# Reshaping an antibody interface on a DUF192 protein

An arginine in a loop near the N terminus marks the site where this antibody Fv meets its target, a DUF192 domain-containing protein from Bacillota. All structures and effects described here come from a computer model's assessment of the interface, not from measurement.

Target: MRIINRTKAAVLADNVEVAETWVTRLRGLMFRDRLQEKHCLILKPCNSIHTCFMRFNIDVLFVGDEGEILYLLENMPPFRFSPIVRKARFIIELPAHTISLTGTSLGDRLSNLKE

Starting Fv: VH: QVQLVQSGAEVKKPGSSVKVSCKASGYTSTFHGIHWVRQAPGQGLEWIGYIILVSGDTEYNQKFKDKATITADESTNTAYMELSSLRSEDTAVYYCARYQGYTFYWGQGTLVTVSS VL: DIQMTQSPSTLSASVGDRVTITCSASSSINHLHWYQQKPGKAPKLLIYTASNLASGVPARFSGSGSGTEFTLTISSLQPDDFATYYCHQTHDPHHTFGQGTKVEVK

Backbone model:
Amino acid sequence: MRIINRTKAAVLADNVEVAETWVTRLRGLMFRDRLQEKHCLILKPCNSIHTCFMRFNIDVLFVGDEGEILYLLENMPPFRFSPIVRKARFIIELPAHTISLTGTSLGDRLSNLKE
Amino acid sequence: QVQLVQSGAEVKKPGSSVKVSCKASGYTSTFHGIHWVRQAPGQGLEWIGYIILVSGDTEYNQKFKDKATITADESTNTAYMELSSLRSEDTAVYYCARYQGYTFYWGQGTLVTVSS
Amino acid sequence: DIQMTQSPSTLSASVGDRVTITCSASSSINHLHWYQQKPGKAPKLLIYTASNLASGVPARFSGSGSGTEFTLTISSLQPDDFATYYCHQTHDPHHTFGQGTKVEVK
Repeated sequence: MRIINRTKAAVLADNVEVAETWVTRLRGLMFRDRLQEKHCLILKPCNSIHTCFMRFNIDVLFVGDEGEILYLLENMPPFRFSPIVRKARFIIELPAHTISLTGTSLGDRLSNLKE
Repeated sequence: QVQLVQSGAEVKKPGSSVKVSCKASGYTSTFHGIHWVRQAPGQGLEWIGYIILVSGDTEYNQKFKDKATITADESTNTAYMELSSLRSEDTAVYYCARYQGYTFYWGQGTLVTVSS
Repeated sequence: DIQMTQSPSTLSASVGDRVTITCSASSSINHLHWYQQKPGKAPKLLIYTASNLASGVPARFSGSGSGTEFTLTISSLQPDDFATYYCHQTHDPHHTFGQGTKVEVK
């Protein structure tokens, strides 16, 4: 499965992990050493996140029900909290600098996000 | 150092088709799209569409959706654009371009001339 | 889709002049780029994302603006700067370019 930014014509991730349970969403990427290039974690349903007990920085996308990016955070360090993005249906956590390398921005349309 | 090398100029008759190629060479990534842009003589630039080589995903400008077909061969790092039912107003220079970060890498352009 | 309108369509200028080119979008956009093109050559990126100077581009080029109004400025025109300039939006997957501004010798 791939996550594609259709607006910028770039692949964001080609290895997708999905956290759909209350426990897995809360745990997220806690205590991991890294997130590999072109890997992502999707938190679904979700509209806010924290980076407590994380060991690395991440990029974060807040995605609406039409695959649009409603909010983003670049290079988010550990021990931070995001705002609540009321219209977000899920969140994609990506390796740091993925947003800048792909030119990803607010309002971009993503694909391959079903289920 | 990334280079985009396009196929050579073509002279075509109305009603025929043409296929333009764009080969990326040097260090490149198939995870970013190859875009096609045209420029009619003395005119501005018009975006046609893109393809992502690794996945085959495309997007098209609605104006060109029935005119252009964009394909790719990931193994040779090459994008193709086929123009069908050529008319004289399709005479233009056709560029491929790769968007990576905020830098575009442009091909040299391919002149397609449609004349009776 | 998003239409881009440049002004002026042509301008005559002398070496040393300050040149200003504007680009208006039909709706608010977040990604606007400027290109220089000389006859027989592919376009060359000057400014990305409204105000960021591309690598290897002289500091006399600058960009500004947001929303629907964007400006390219050449602070002191040089002989190499006589060319056609285009704005380009990548806010929408269906990219559009301005119609171009030709800067020619007075």

H: and L: denote the antibody's heavy and light chains, each numbered sequentially; unprefixed residues, such as that arginine, Arg6, belong to the target. Each mutant was built on and compared with the incumbent, the best design so far.

## Around the Arg6 loop

H:E59L + L:N30R + L:T90R changed a glutamate salt-bridged to Arg6 and two residues that grazed the target, L:Asn30 at Ser105 and Leu106, and L:Thr90 at Thr7 and Lys8. The mutant was predicted to bind far more weakly. No reliable pose emerged; losing the bridge or adding positive charge near Lys8 could be responsible.

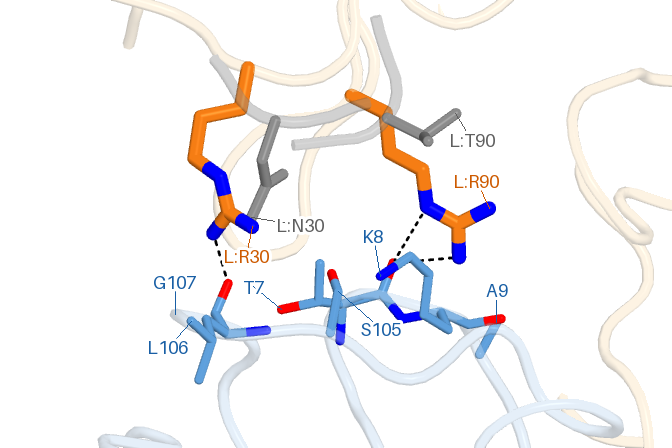
L:T90R and L:N30R near Thr7, Lys8 and Ser105, with old side chains gray, new ones orange and target residues blue. In every panel, a dashed line is a polar contact in that particular model; the text follows the consensus of the predictions, so the two can differ.

L:P93L replaced a CDR-L3 proline resting against Thr7. It was predicted to improve binding and became the incumbent. The leucine lay against Arg6, and H:Asp57 gained contact with Ile4. A longer, more flexible side chain may have let the loop settle better.

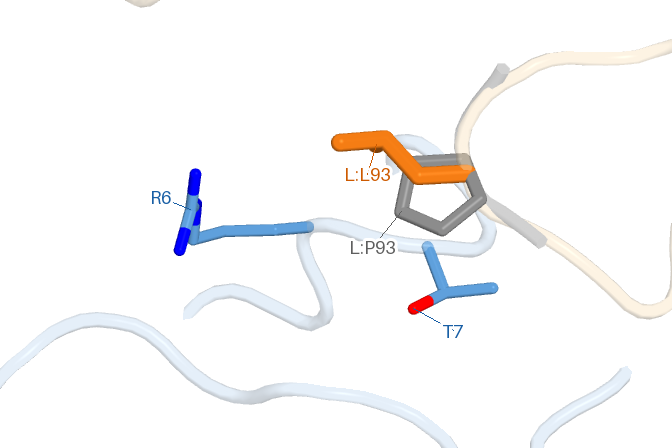
L:P93L beside Arg6 and Thr7.

## CDR-H1 and the central contacts

In H:T30N + H:F31D + L:T90S, H:Thr30 had no stable contact, H:Phe31 touched Val11, Asp14 and Lys38, and L:Thr90 hydrogen-bonded through its backbone to Lys8. The combination was predicted to be neutral and was not kept. H:Asp31 preserved a backbone bond to Val11 and formed a salt bridge with Lys38, but L:Ser90 only brushed Lys8 and L:His31 lost its packing there. Gains and losses may have cancelled.

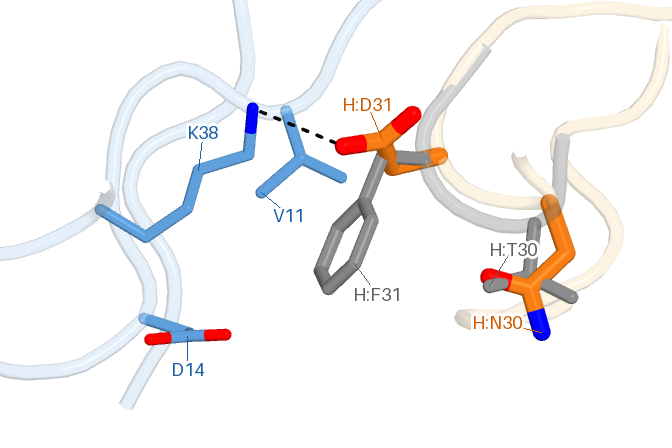
H:F31D and H:T30N with Val11, Asp14 and Lys38.

H:G101H altered a CDR-H3 glycine whose backbone bonded to that of Leu101. It underperformed in silico. The histidine merely skimmed Ser100 and Leu101, and the bond was gone, suggesting that a bulky side chain obstructs this close approach.

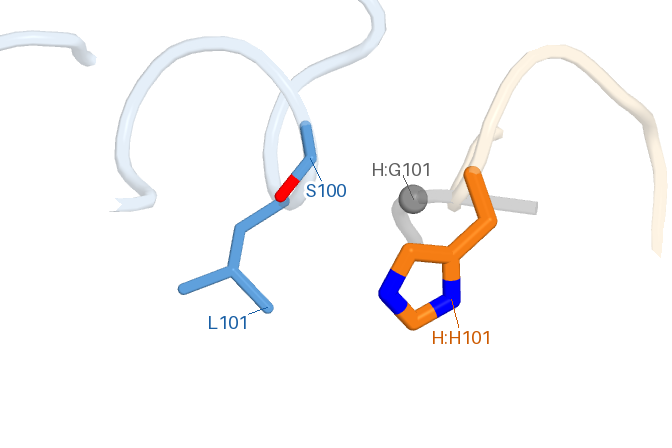
H:G101H next to Ser100 and Leu101.

H:I52L exchanged the CDR-H2 isoleucine lying on Ala9 and Ala10 for its isomer. Predicted binding was far weaker, with no dependable pose. Leucine branches one carbon farther from the backbone, so the fit against this strand probably depends on shape as well as hydrophobicity.

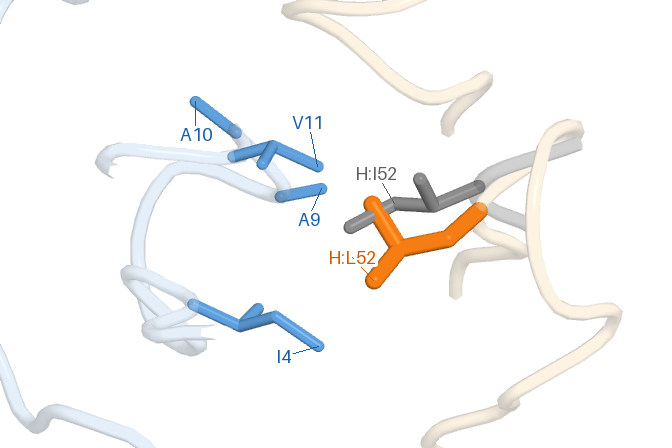
H:I52L facing Ile4, Ala9, Ala10 and Val11.

H:E59D + L:N30G + L:T90V shortened the salt-bridge partner of Arg6 and replaced residues hydrogen-bonded to Ser105 and Lys8, respectively. The mutant came out far behind in the prediction and could not be placed confidently. Aspartate may fall short of Arg6, though either light-chain change could also have mattered.

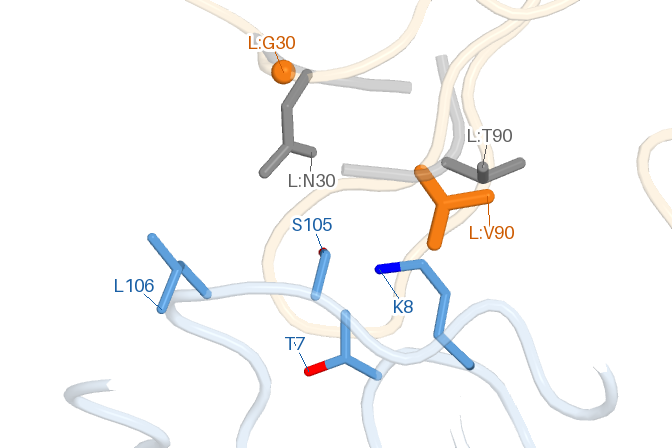
L:T90V and L:N30G, overlaid on the incumbent's pose, near Thr7, Lys8 and Ser105.

H:G33W put the largest side chain on a CDR-H1 glycine that made a backbone-to-backbone bond with Ala9. It was predicted to be strongly deleterious. No credible complex formed, probably because such close backbone pairing leaves no room for an indole ring.

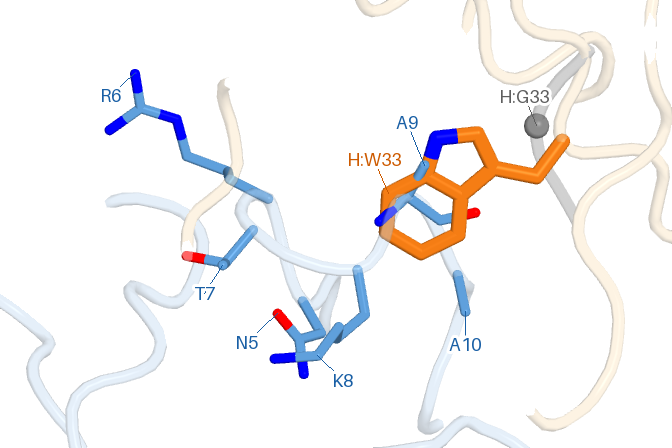
H:G33W, overlaid on the incumbent's pose, beside the Asn5 to Ala10 segment.

## Both sides of Lys8 and Ala9

H:Y50I + L:N30E + L:H31V removed a tyrosine that bonded to the Arg6 backbone and covered Ala9, the asparagine bonded to Ser105, and a histidine touching Lys8, Gly103 and Ser105. This was predicted to impair binding severely, and the pose became uncertain. Isoleucine cannot supply the tyrosine's hydrogen bond, but that was only one possible loss.

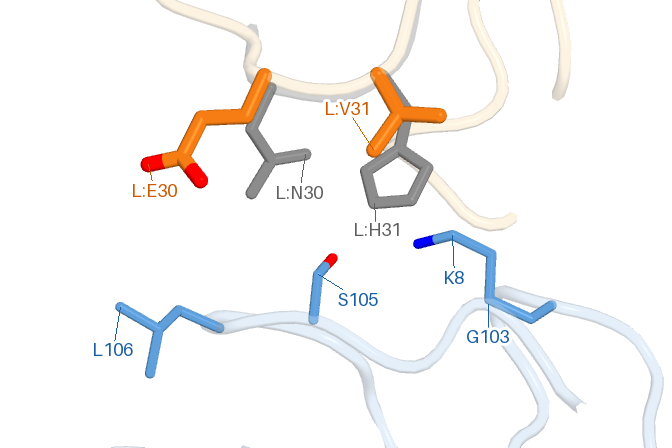
L:H31V and L:N30E, overlaid on the incumbent's pose, near Lys8, Gly103 and Ser105.

H:G33R + H:Y50G + L:H91N changed the glycine and tyrosine that met Ala9, plus a histidine loosely bordering Thr7, Lys8, Leu106 and Asp108. The mutant underperformed badly in silico, without a trustworthy pose. Crowding at H:33 would fit the tryptophan result, although removing the tyrosine ring might have sufficed.

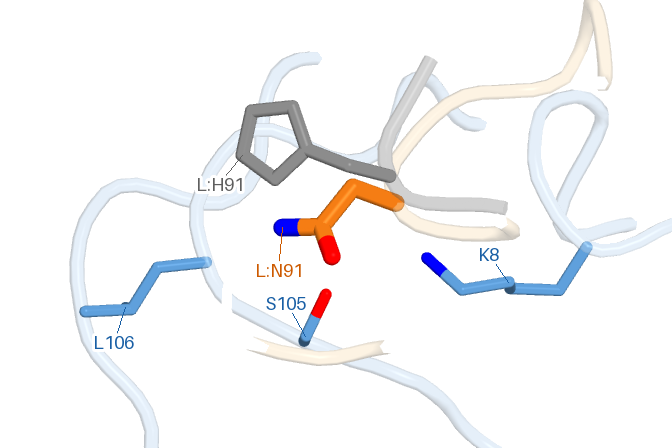
L:H91N, overlaid on the incumbent's pose, with Lys8, Ser105 and Leu106.

## CDR-H2 and its neighbors

H:F31D + H:L53I + H:D57V replaced the phenylalanine on Val11, Asp14 and Lys38, a leucine without steady contacts, and the aspartate against Ile4. Predicted to bind more tightly, this mutant became the incumbent. H:Asp31 again bridged to Lys38, H:Ile53 made no lasting contact, and H:Val57 lightly touched Ile4 and Arg6. Elsewhere, H:His32 met Ala10, and the backbones of H:Thr58 and L:His91 bonded to Arg6 and Lys8, respectively. The salt bridge may have helped, but it had also appeared in the neutral mutant, so no single mutation can take the credit.

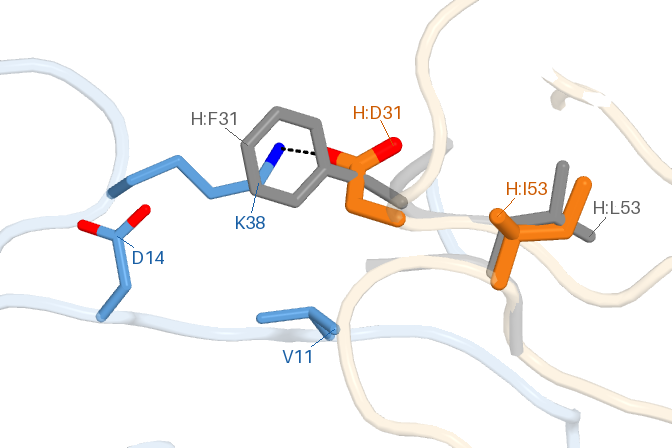
H:F31D and H:L53I with Val11, Asp14 and Lys38.

H:T58Y enlarged the threonine whose backbone now bonded to Arg6. The prediction showed essentially no change, and the incumbent stayed. The bond survived, as might be expected of one that does not use the side chain.

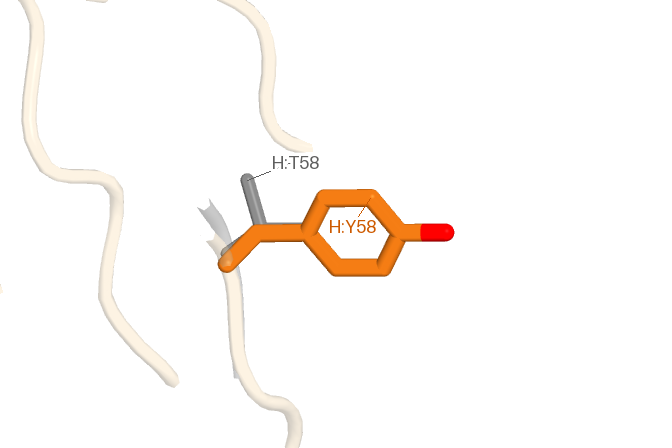
H:T58Y, with no target residue close enough to draw.

H:V54L + H:E59N + H:Y102R altered a valine packed against Arg2, the glutamate paired with Arg6, and a tyrosine grazing Ser100. The mutant came out behind in the prediction. All three new residues touched the target only faintly. New light-chain hydrogen bonds to Thr7 and Lys8 apparently did not offset the lost salt bridge, Arg2 packing and L:His91 bond.

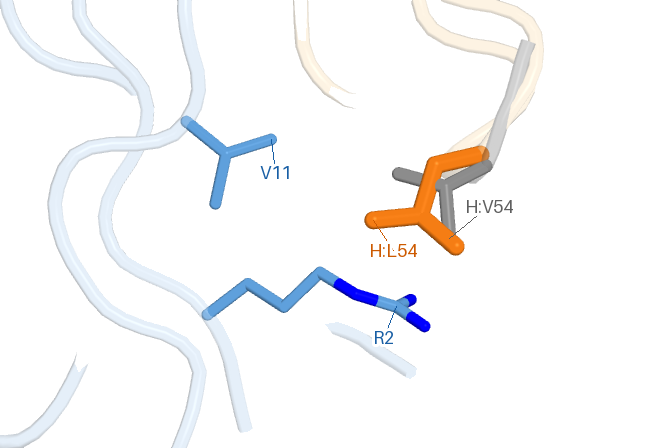
H:V54L near Arg2 and Val11.

H:D31P + H:Y50F + H:Y99I changed the aspartate engaging Val11 and Lys38, the tyrosine bonded to Arg6, and a tyrosine with no persistent contact. It was predicted to bind far more weakly and had no convincing pose. Proline lacks both a charge and a backbone NH, and phenylalanine lacks the hydroxyl, so several polar contacts were probably at risk.

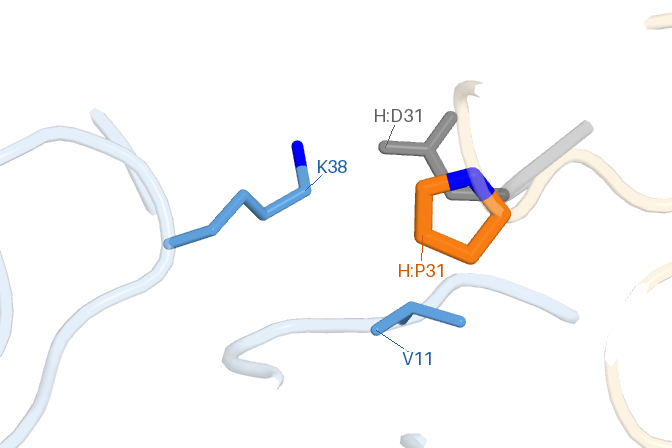
H:D31P, overlaid on the incumbent's pose, beside Val11 and Lys38.

## Charged residues at Arg2, Arg6 and Lys8

H:S55R + H:G101A + L:T90V replaced a serine at the edge of Arg2 and Ile4, the glycine bonded to Leu101, and the threonine now only brushing Lys8. The set was predicted to be strongly deleterious. H:Ala101 kept its backbone bond and L:Val90 packed on Thr7 and Lys8, but H:Arg55 pressed against the like-charged Arg2. Repulsion may have contributed, as may the loss of the H:Thr58 and L:His91 bonds.

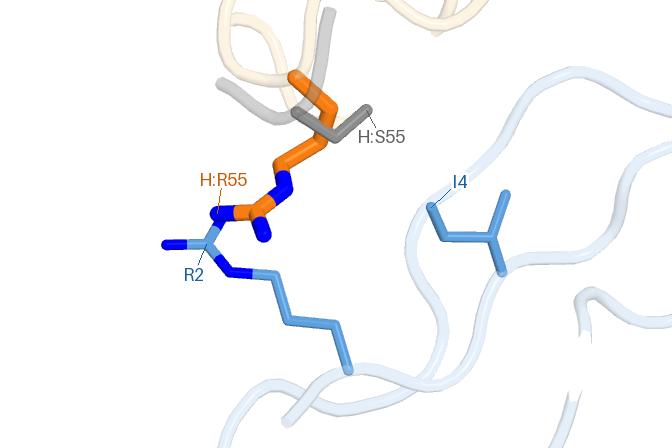
H:S55R beside Arg2 and Ile4.

H:Y50K + L:D92E + L:L93M changed the tyrosine on Arg6 and Ala9 and two CDR-L3 residues that by then only skirted the Arg6 loop. In the prediction it fell far behind, with no reliable placement. A lysine near Arg6 and Lys8 seems a poor substitute for the ring, though its effect was not isolated.

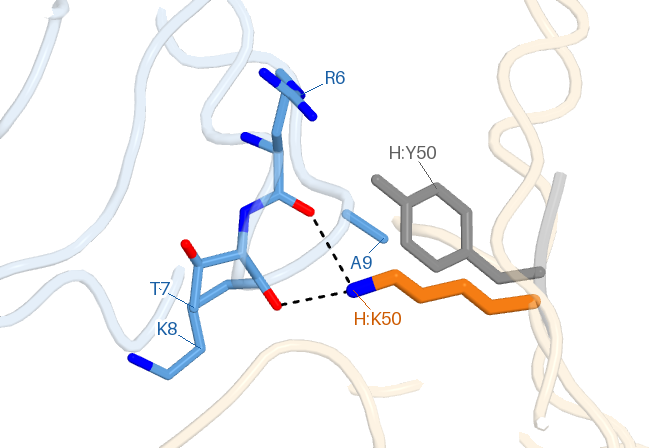
H:Y50K with Arg6, Thr7, Lys8 and Ala9.

L:H31L + L:T90E + L:D92L replaced the histidine packed on Lys8 and residues lightly touching Lys8 and Thr7, respectively. It was predicted to impair binding greatly. L:Glu90 formed a salt bridge with Lys8, but L:Leu31 hardly reached that lysine, and the backbone bonds from H:Thr58, H:Gly101 and L:His91 vanished. The new ion pair may have come at the cost of a shifted interface.

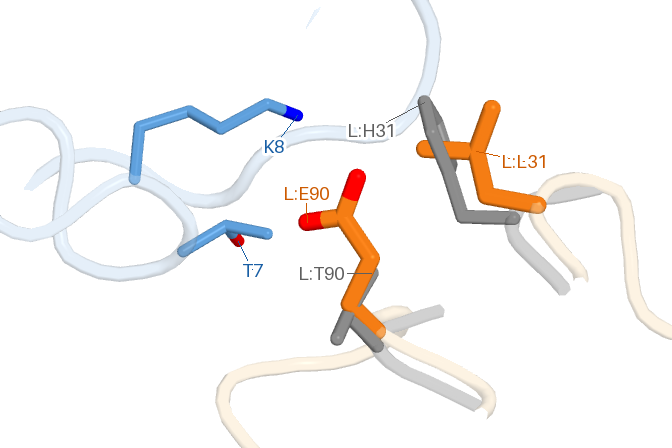
L:H31L and L:T90E near Thr7 and Lys8, with the incumbent overlaid on the new pose.

H:S55D + H:E59K + H:Y102S altered the serine near Arg2, the glutamate bridging to Arg6, and the tyrosine near Ser100. This mutant heavily underperformed in silico and gave no dependable pose. Reversing the charge opposite Arg6 plausibly outweighed any attraction between the new aspartate and Arg2.

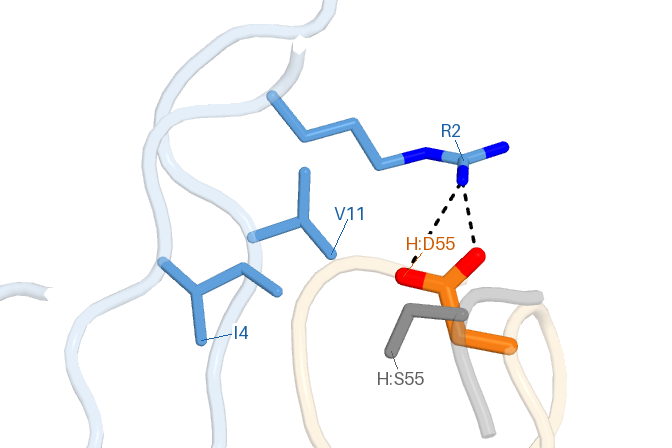
H:S55D near Arg2, Ile4 and Val11.

## The assembled interface

The best design carried L:P93L and H:F31D + H:L53I + H:D57V. It was predicted to bind far more tightly than the starting Fv, with moderate confidence in the modelled interface.

Final Fv: VH: QVQLVQSGAEVKKPGSSVKVSCKASGYTSTDHGIHWVRQAPGQGLEWIGYIIIVSGVTEYNQKFKDKATITADESTNTAYMELSSLRSEDTAVYYCARYQGYTFYWGQGTLVTVSS VL: DIQMTQSPSTLSASVGDRVTITCSASSSINHLHWYQQKPGKAPKLLIYTASNLASGVPARFSGSGSGTEFTLTISSLQPDDFATYYCHQTHDLHHTFGQGTKVEVK

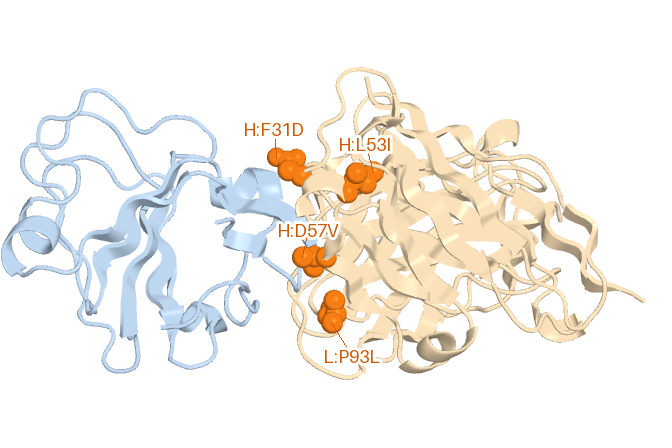
The final complex, with the target pale blue, the Fv pale orange and the changed side chains as orange spheres.

The predictions favor a binder that closely follows the target from Arg6 to Val11. Backbone bonds from H:31, H:33, H:58 and L:91 hold this stretch, while H:101 reaches Leu101. Glycine suits H:33, a small residue suits H:101, and isoleucine fits Ala9 and Ala10 from H:52. Leucine was preferred to proline at L:93.

Evidence from combined mutations, which is less certain, supports tyrosine at H:50, glutamate at H:59 opposite Arg6, aspartate at H:31 opposite Lys38, valine at H:54 against Arg2, and histidine at L:31 against Lys8. The predictions disfavor bulk at the two glycines, altered branching at H:52, positive charge facing the arginines, and new salt bridges gained at the expense of backbone hydrogen bonds.